Target, a DUF1579 domain-containing protein from Alphaproteobacteria: MRSVALSLSAGLLSVLCSGAATAQAEPLAESLVGTWTCESREGENDVAMTLNYRRSDDWLIGEMKEDNGAALLDVWLDEGPNALVLRRILSYDATIEMTVVQESPTWLKLQGEMHHTLGSTAKVREEIRFTGTEAFHAVWEADSGDGWELILVRNCKRI

Starting design, a 63-residue minibinder: MSQLARVARVMLKNLLKSIDPSNPEALRDIFAGMDRIVEKNPEVRPEVEKARAQIIKMVEERQ

Backbone model:
Amino acid sequence: MRSVALSLSAGLLSVLCSGAATAQAEPLAESLVGTWTCESREGENDVAMTLNYRRSDDWLIGEMKEDNGAALLDVWLDEGPNALVLRRILSYDATIEMTVVQESPTWLKLQGEMHHTLGSTAKVREEIRFTGTEAFHAVWEADSGDGWELILVRNCKRI
Amino acid sequence: MSQLARVARVMLKNLLKSIDPSNPEALRDIFAGMDRIVEKNPEVRPEVEKARAQIIKMVEERQ
Repeated sequence: MRSVALSLSAGLLSVLCSGAATAQAEPLAESLVGTWTCESREGENDVAMTLNYRRSDDWLIGEMKEDNGAALLDVWLDEGPNALVLRRILSYDATIEMTVVQESPTWLKLQGEMHHTLGSTAKVREEIRFTGTEAFHAVWEADSGDGWELILVRNCKRI
Repeated sequence: MSQLARVARVMLKNLLKSIDPSNPEALRDIFAGMDRIVEKNPEVRPEVEKARAQIIKMVEERQ
């Protein structure tokens, strides 16, 4: 009985140390908090965007607007172990749900599906790469069954 | 091409794979939905009009 109790105590301390060592990994999406100016390459032209992320209790909420009024809303939610989820709502009634499928100290890879109110679906994926605390690069792609197509590349700098 | 136009292209391409050109009620609903999408997001009009034209061609080829 004493050996089992000591083992549990040692295991708990090991988990706490591991938790402290991985604090940045669990909240890497938290590095999005703040206001960003973003540029997106659209063919030969750059499009300016403003991106705002804020923490609201368990929700990390982002809003992106282009100069032309286009908008999307991001909500990140931790739905349990290995279940950090991004939900994205587009201005024309499309919704996206992706999960983090890979994470490192400086980047996230997400995969999921996009659903349109007209009933169609597509696979989606996104990779977000941070350069320190002041910049990130994000690539969002979709696949309707004919291969991956680029939707958006964002090069963002913190304001 | 904006991000919304690129999303529209992908989603409309996938929609075209499920079109039944012999079902006029379903087509009417789809065209009405397309009109609403363009009304809310004028920048996606080129992609929506391409898809509409393809659907009309599917219908005409059955006649």

The site is a face of target strands and their adjoining loops. Its largely nonpolar middle includes Leu90, Tyr92, Met114, Trp140 and Ile151, and around it lie the acidic Glu42, Glu66, Asp93, Asp146 and Glu149. The binder lays helix 1 across this surface, while helix 2 reaches the target near His116 and Leu118.

All structures and binding outcomes described here are computed, not measured. Each variant is made from, and compared with, the parent, meaning the best design so far.

## Variant 1: R6E

Binder Arg6, in helix 1, rests against target Ile151. The R6E variant, set against the parent, is predicted to be a weaker binder. It has no reliable pose, but a shorter, acidic side chain may cover Ile151 poorly and be repelled by nearby target Glu42 and Glu44. Arg6 stays.

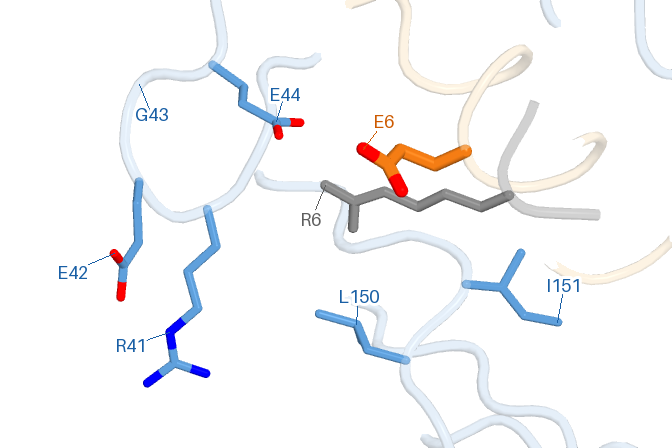
R6E near target Glu42, Glu44 and Ile151, with the old side chain gray, the new one orange and target residues blue. Throughout, dashed lines are the polar contacts of just the one model drawn; the text counts only contacts that most of the models share.

## Variant 2: M11Q

Binder Met11 lies against target Met114, His115, His116, Ser120 and Thr121, and its backbone hydrogen-bonds to Ser120. In mutant M11Q, predicted binding is greatly diminished. The complex cannot be modeled with confidence. Glutamine is about as long as methionine, so the likely cost is burying a polar amide without suitable partners. The edit is dropped.

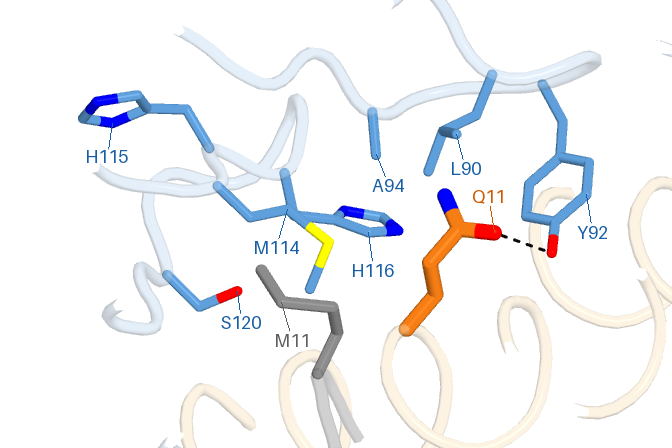
M11Q among target Met114, His115, His116 and Ser120.

## Variant 3: L4I

Consider L4I, at a helix 1 leucine that touches target Tyr92. It is predicted to hurt binding. No dependable pose emerges, though isoleucine branches next to the backbone and may fit this helical position less comfortably. Leu4 is kept.

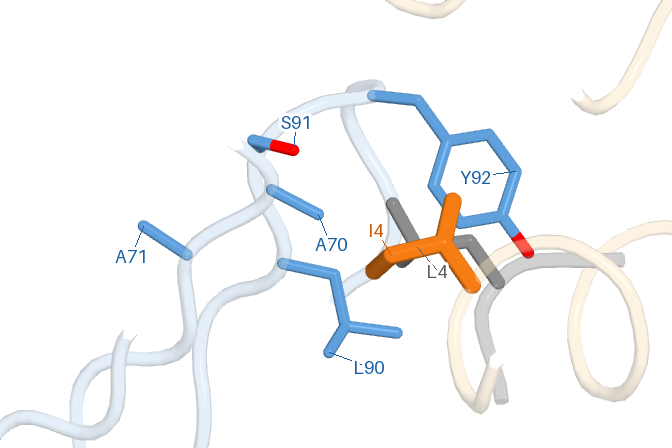
L4I beside target Leu90, Ser91 and Tyr92.

## Variant 4: M11A

Binder Met11 spans the target surface from Met114 to Thr121. Swapping in M11A is expected to give a stronger binder. Ala11 still touches target His116 and keeps the backbone hydrogen bond to Ser120. Binder Leu12 replaces Leu15 against target Leu118, and binder Asn14 loses its hydrogen bond to the target Thr121 backbone. A methyl group may let the helix seat more easily, without the polar burden of glutamine. M11A is carried forward.

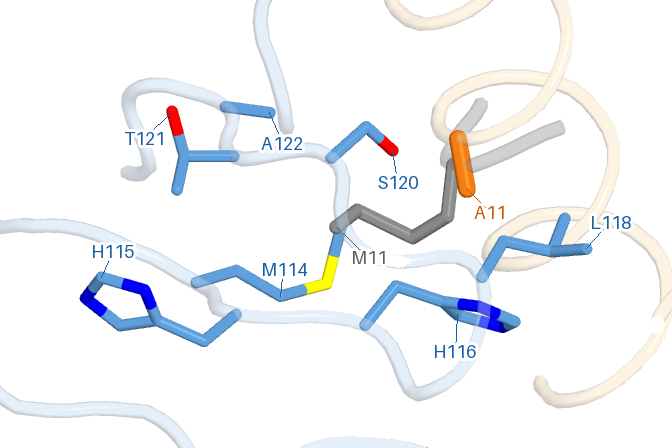
M11A with target Met114, His116, Leu118 and Ser120.

## Variant 5: N14H

In the new parent, binder Asn14 hydrogen-bonds to the backbone of target Asp143 and touches Ser144. The edit modeled here is N14H, and it appears to impair binding severely. The binder's placement becomes uncertain. A bulkier ring probably cannot reproduce the small amide's close approach to the target backbone. Asn14 stays.

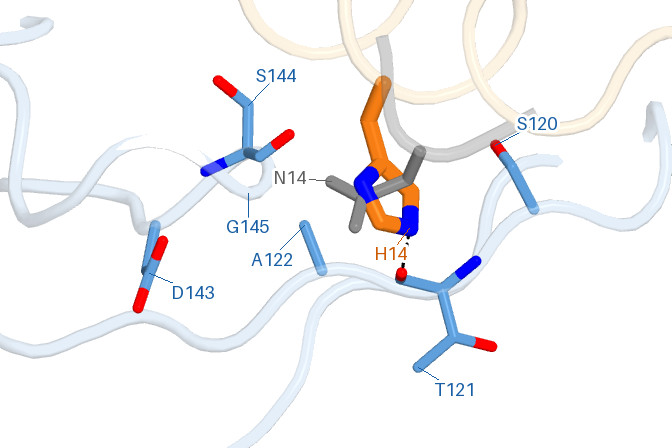
N14H near target Ala122, Asp143 and Ser144.

## Variant 6: V7S

Binder Val7 sits against target Leu90, Met114 and Ile151. With V7S under evaluation, the result is a far looser predicted binder than the parent. There is no trustworthy pose, but a small hydroxyl side chain would presumably leave this hydrophobic patch underfilled and be costly to strip of water. Val7 is retained.

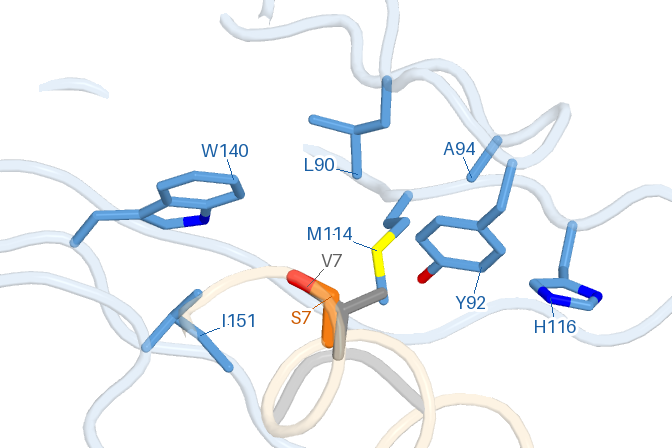
V7S facing target Leu90, Met114, Trp140 and Ile151.

## Variant 7: A8H

Binder Ala8 only grazes target His116. The A8H variant, set against the parent, is a stronger binder in the prediction. His8 hydrogen-bonds to target His116 and leans on Asp93, suggesting that it fills unused space with suitable polar chemistry. Binder Gln3 trades target Leu90 for Ser40 and Glu42, binder Leu4 reaches target Glu66, and binder Leu12 leaves target Leu118. The parent becomes A8H/M11A.

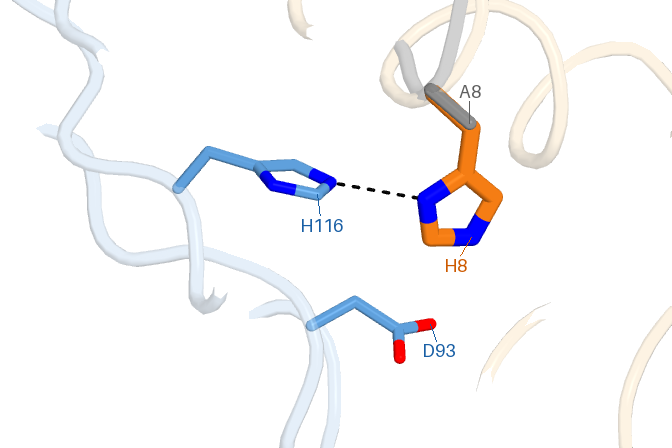
A8H beside target Asp93 and His116.

## Variant 8: Q3T

Binder Gln3 now hydrogen-bonds to target Ser40 and touches Glu42 and Leu152. In mutant Q3T, computed binding is enhanced. Thr3 keeps target Leu152 and hydrogen-bonds to Glu66, although binder Leu4 and Val7 lose contact with target Glu66 and Leu90, respectively. Threonine plausibly suits this mixed spot, offering a hydroxyl to the acid and a compact nonpolar surface to the leucine. The parent becomes Q3T/A8H/M11A.

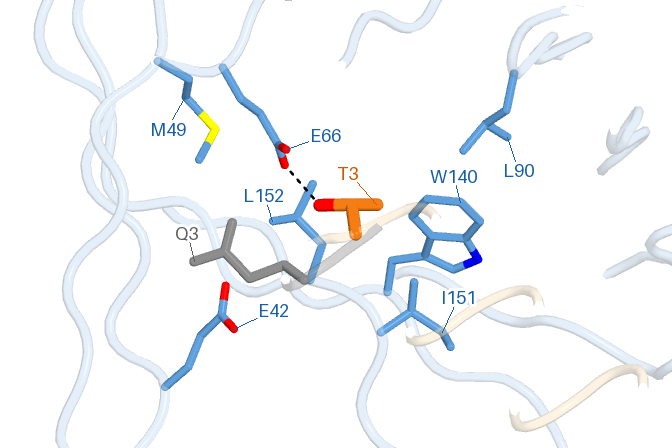
Q3T among target Glu42, Glu66 and Leu152.

## Variant 9: R9E

Consider R9E, which reverses the charge of a binder arginine salt-bridged to target Glu149. It is predicted to hurt binding badly. Glu9 finds no lasting contact, and the links from binder Asn14 to target Asp143 and from binder Lys40 to target Asp93 also disappear. Repulsion from Glu149 may unsettle the wider interface. Arg9 stays.

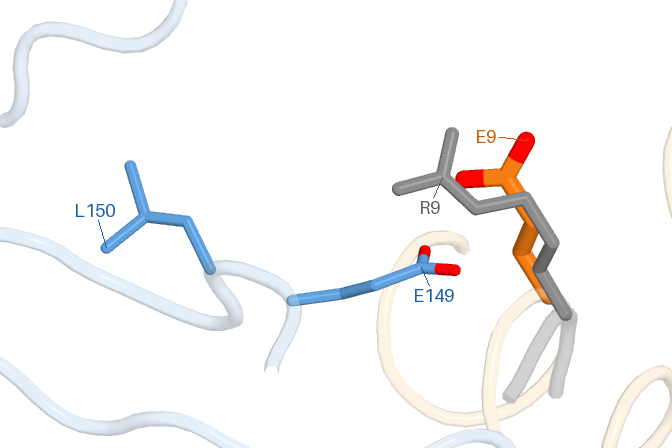
R9E opposite target Glu149 and Leu150.

## Variant 10: I37M

Binder Ile37, in helix 2, rests on target loop residues Thr117 and Leu118. Swapping in I37M is expected to leave a weaker binder. Met37 keeps target Leu118 and exchanges Thr117 for His116. The more flexible side chain may brace the loop less well, though the contacts alone do not establish this. Ile37 is kept.

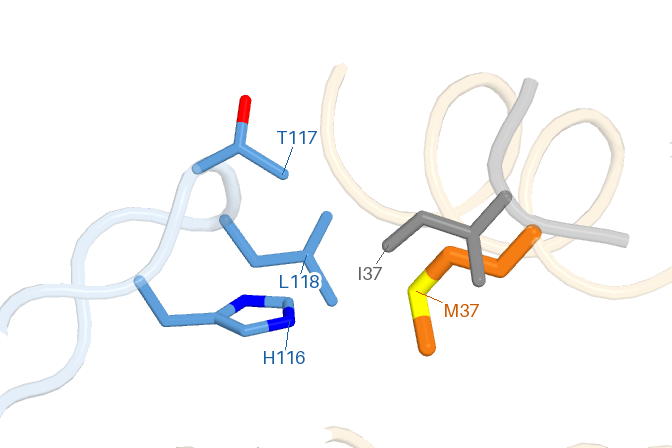
I37M against target His116, Thr117 and Leu118.

## Variant 11: L15F

Binder Leu15 touches target Leu118 and Ser120. The edit modeled here is L15F, and it appears to impair binding. Phe15 has the same neighbors, but contacts shift along helix 1. Binder Arg6, Val7 and His8 gain partners, while Thr3, Arg9 and Ala11 lose their respective links to target Leu152, Glu149 and Ser120. The larger ring may nudge the helix out of position. The parent is unchanged.

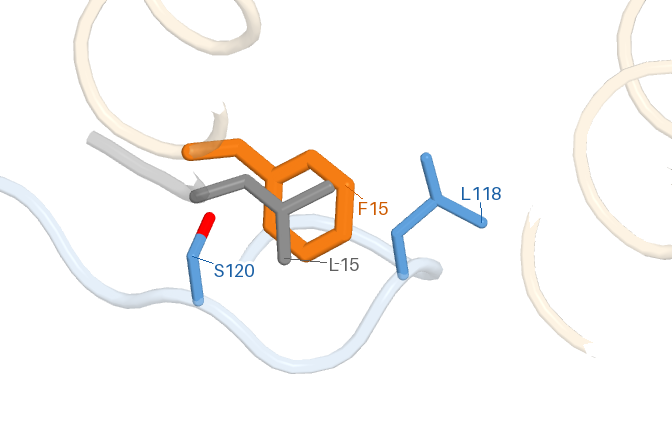
L15F next to target Leu118 and Ser120.

## Variant 12: S2Y

Binder Ser2, just ahead of helix 1, makes only glancing contact with target Glu66 and Asn68. With S2Y under evaluation, the result is a looser predicted binder than the parent. Tyr2 hydrogen-bonds to target Asn45 and lies on Val47, and binder Val7 regains target Leu90. These added contacts do not explain the decline. Ser2 stays.

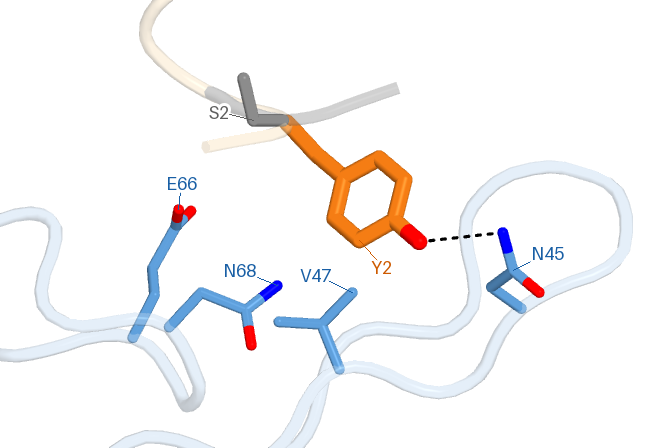
S2Y with target Asn45, Val47, Glu66 and Asn68.

## Variant 13: K13Q

Binder Lys13 runs alongside target Ser144 and forms a salt bridge with Glu149. The K13Q variant, set against the parent, is computed to be a weaker binder. Gln13 retains only Ser144. Binder His8 and Asn41 gain hydrogen bonds to target Asp93, but these apparently cannot make up for the lost charge pair. Lys13 is retained.

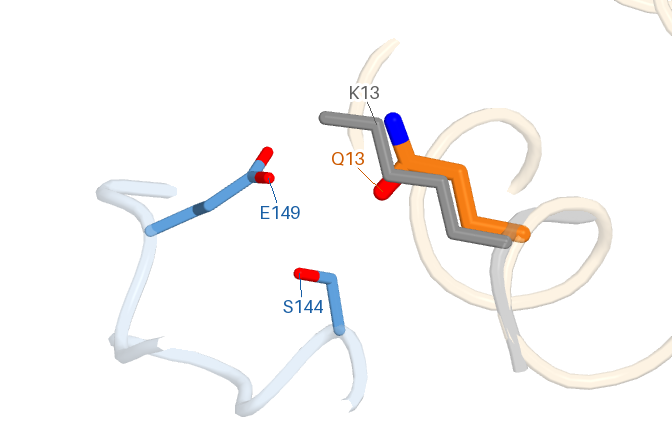
K13Q beside target Ser144 and Glu149.

## Variant 14: L4A

Binder Leu4 now touches target Leu90 and Asp93. In mutant L4A, predicted binding is roughly preserved. Ala4 meets target Tyr92, binder Val7 picks up target Leu90, Tyr92 and Ile151, and binder Lys13 loses its packing against target Glu149. Val7 may be compensating for the missing bulk. Taken with L4I, this suggests that shape matters more than size here. The parent keeps Leu4.

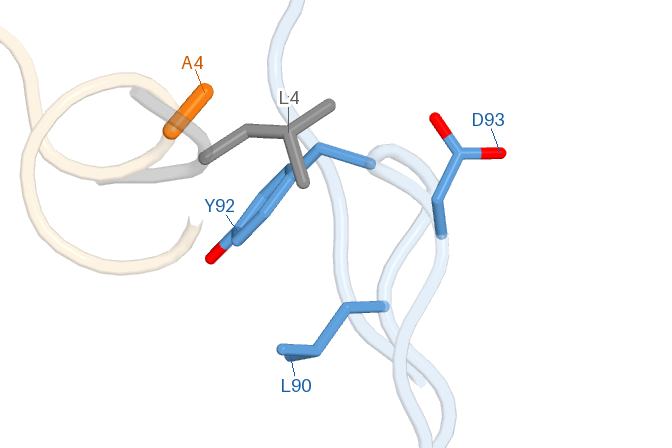
L4A near target Leu90, Tyr92 and Asp93.

## Variant 15: T3E

Consider T3E, at the binder threonine that hydrogen-bonds to target Glu66 and touches Leu152. It is predicted to hurt binding greatly. Glu3 keeps Leu152, hydrogen-bonds to target Ser40 and has a backbone hydrogen bond with Glu66, but its carboxylate sits close to those of target Glu42 and Glu66. That repulsion likely outweighs the hydrogen bonds. Binder Arg9 and Leu15 also lose their links to target Glu149 and Ser120, respectively. Thr3 stays.

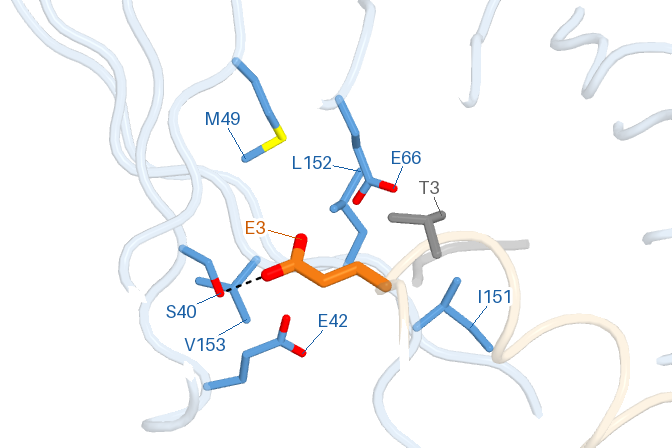
T3E among target Ser40, Glu42, Glu66 and Leu152.

## Variant 16: R6M

Binder Arg6 still lies on target Ile151. Swapping in R6M is expected to leave an about equally good binder. Met6 covers target Ile151, Glu44 and Asn45. Binder Met1 and Thr3 gain hydrogen bonds to the target's Glu44 to Asp46 stretch, while binder Arg9 loses its salt bridge. Read alongside R6E, this suggests that position 6 can do without positive charge but tolerates an acid poorly. The edit is not carried forward.

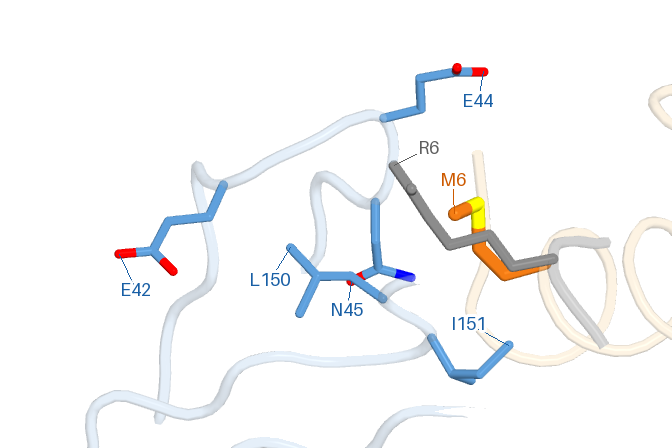
R6M with target Glu44, Asn45 and Ile151.

## Variant 17: K40Y

Binder Lys40, in helix 2, forms a salt bridge with target Asp93. The edit modeled here is K40Y, and it appears to leave binding essentially unaffected. Tyr40 merely brushes target Tyr92, but binder Arg36 now lies against that residue and pairs with Asp93, which probably offsets the loss. The parent keeps Lys40.

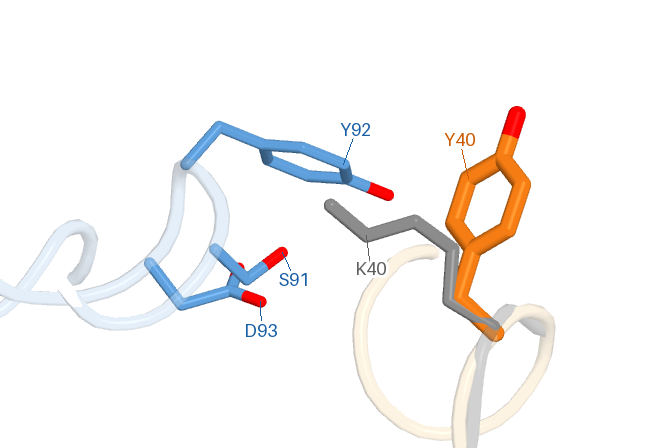
K40Y near target Ser91, Tyr92 and Asp93.

## Variant 18: K17P

Binder Lys17 touches target Gly145 and forms a salt bridge with Asp146. With K17P under evaluation, the result is predicted to be about as tight a binder as the parent. Pro17 makes no persistent target contact. This peripheral salt bridge may contribute little, and proline may be tolerated because it falls late in helix 1. Lys17 stays.

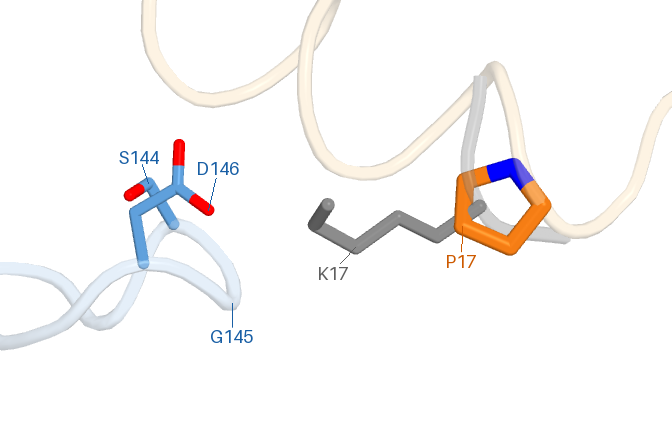
K17P beside target Ser144, Gly145 and Asp146.

## Final design

The best design overall is Q3T/A8H/M11A, from variant 8. It is predicted to bind far better than the starting design, and its interface is modeled with confidence.

Final sequence: MSTLARVHRVALKNLLKSIDPSNPEALRDIFAGMDRIVEKNPEVRPEVEKARAQIIKMVEERQ

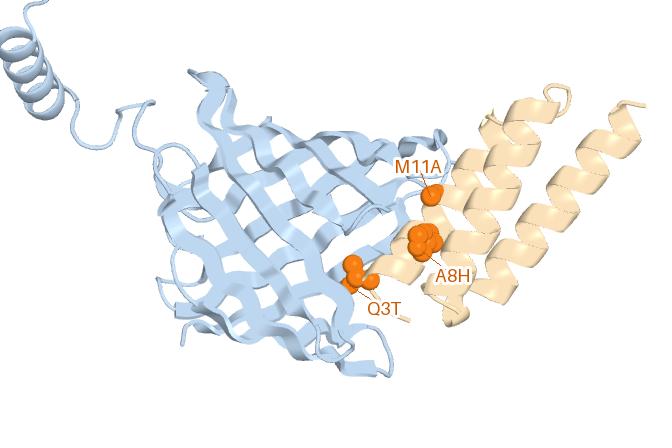
The whole final complex, with the target pale blue, the binder pale orange and the Q3T/A8H/M11A side chains as orange spheres.

## What the target wants

The predictions favor an interface carried by binder helix 1, with compact side chains at its center. These are a hydrophobic Val7 over target Met114 and Trp140, a small Ala11 against target His116, and the short amide of Asn14 at the target Asp143 backbone. Hydrogen-bonding residues are favored alongside, with binder Thr3 meeting target Glu66 and binder His8 meeting target His116.

They also favor positive charge at binder positions 9 and 13, facing target Glu149, and the aliphatic binder residues Leu15 and Ile37 against target Leu118. Binder positions 4, 6, 17 and 40 are more forgiving, accepting alanine, methionine, proline and tyrosine, respectively, with little predicted change.

On the binder, the predictions argue against acids at positions 3, 6 and 9, serine at 7, glutamine at 11, and aromatic rings at 2, 14 and 15. Even conservative edits, such as isoleucine at 4 or methionine at 37, are predicted to cost binding.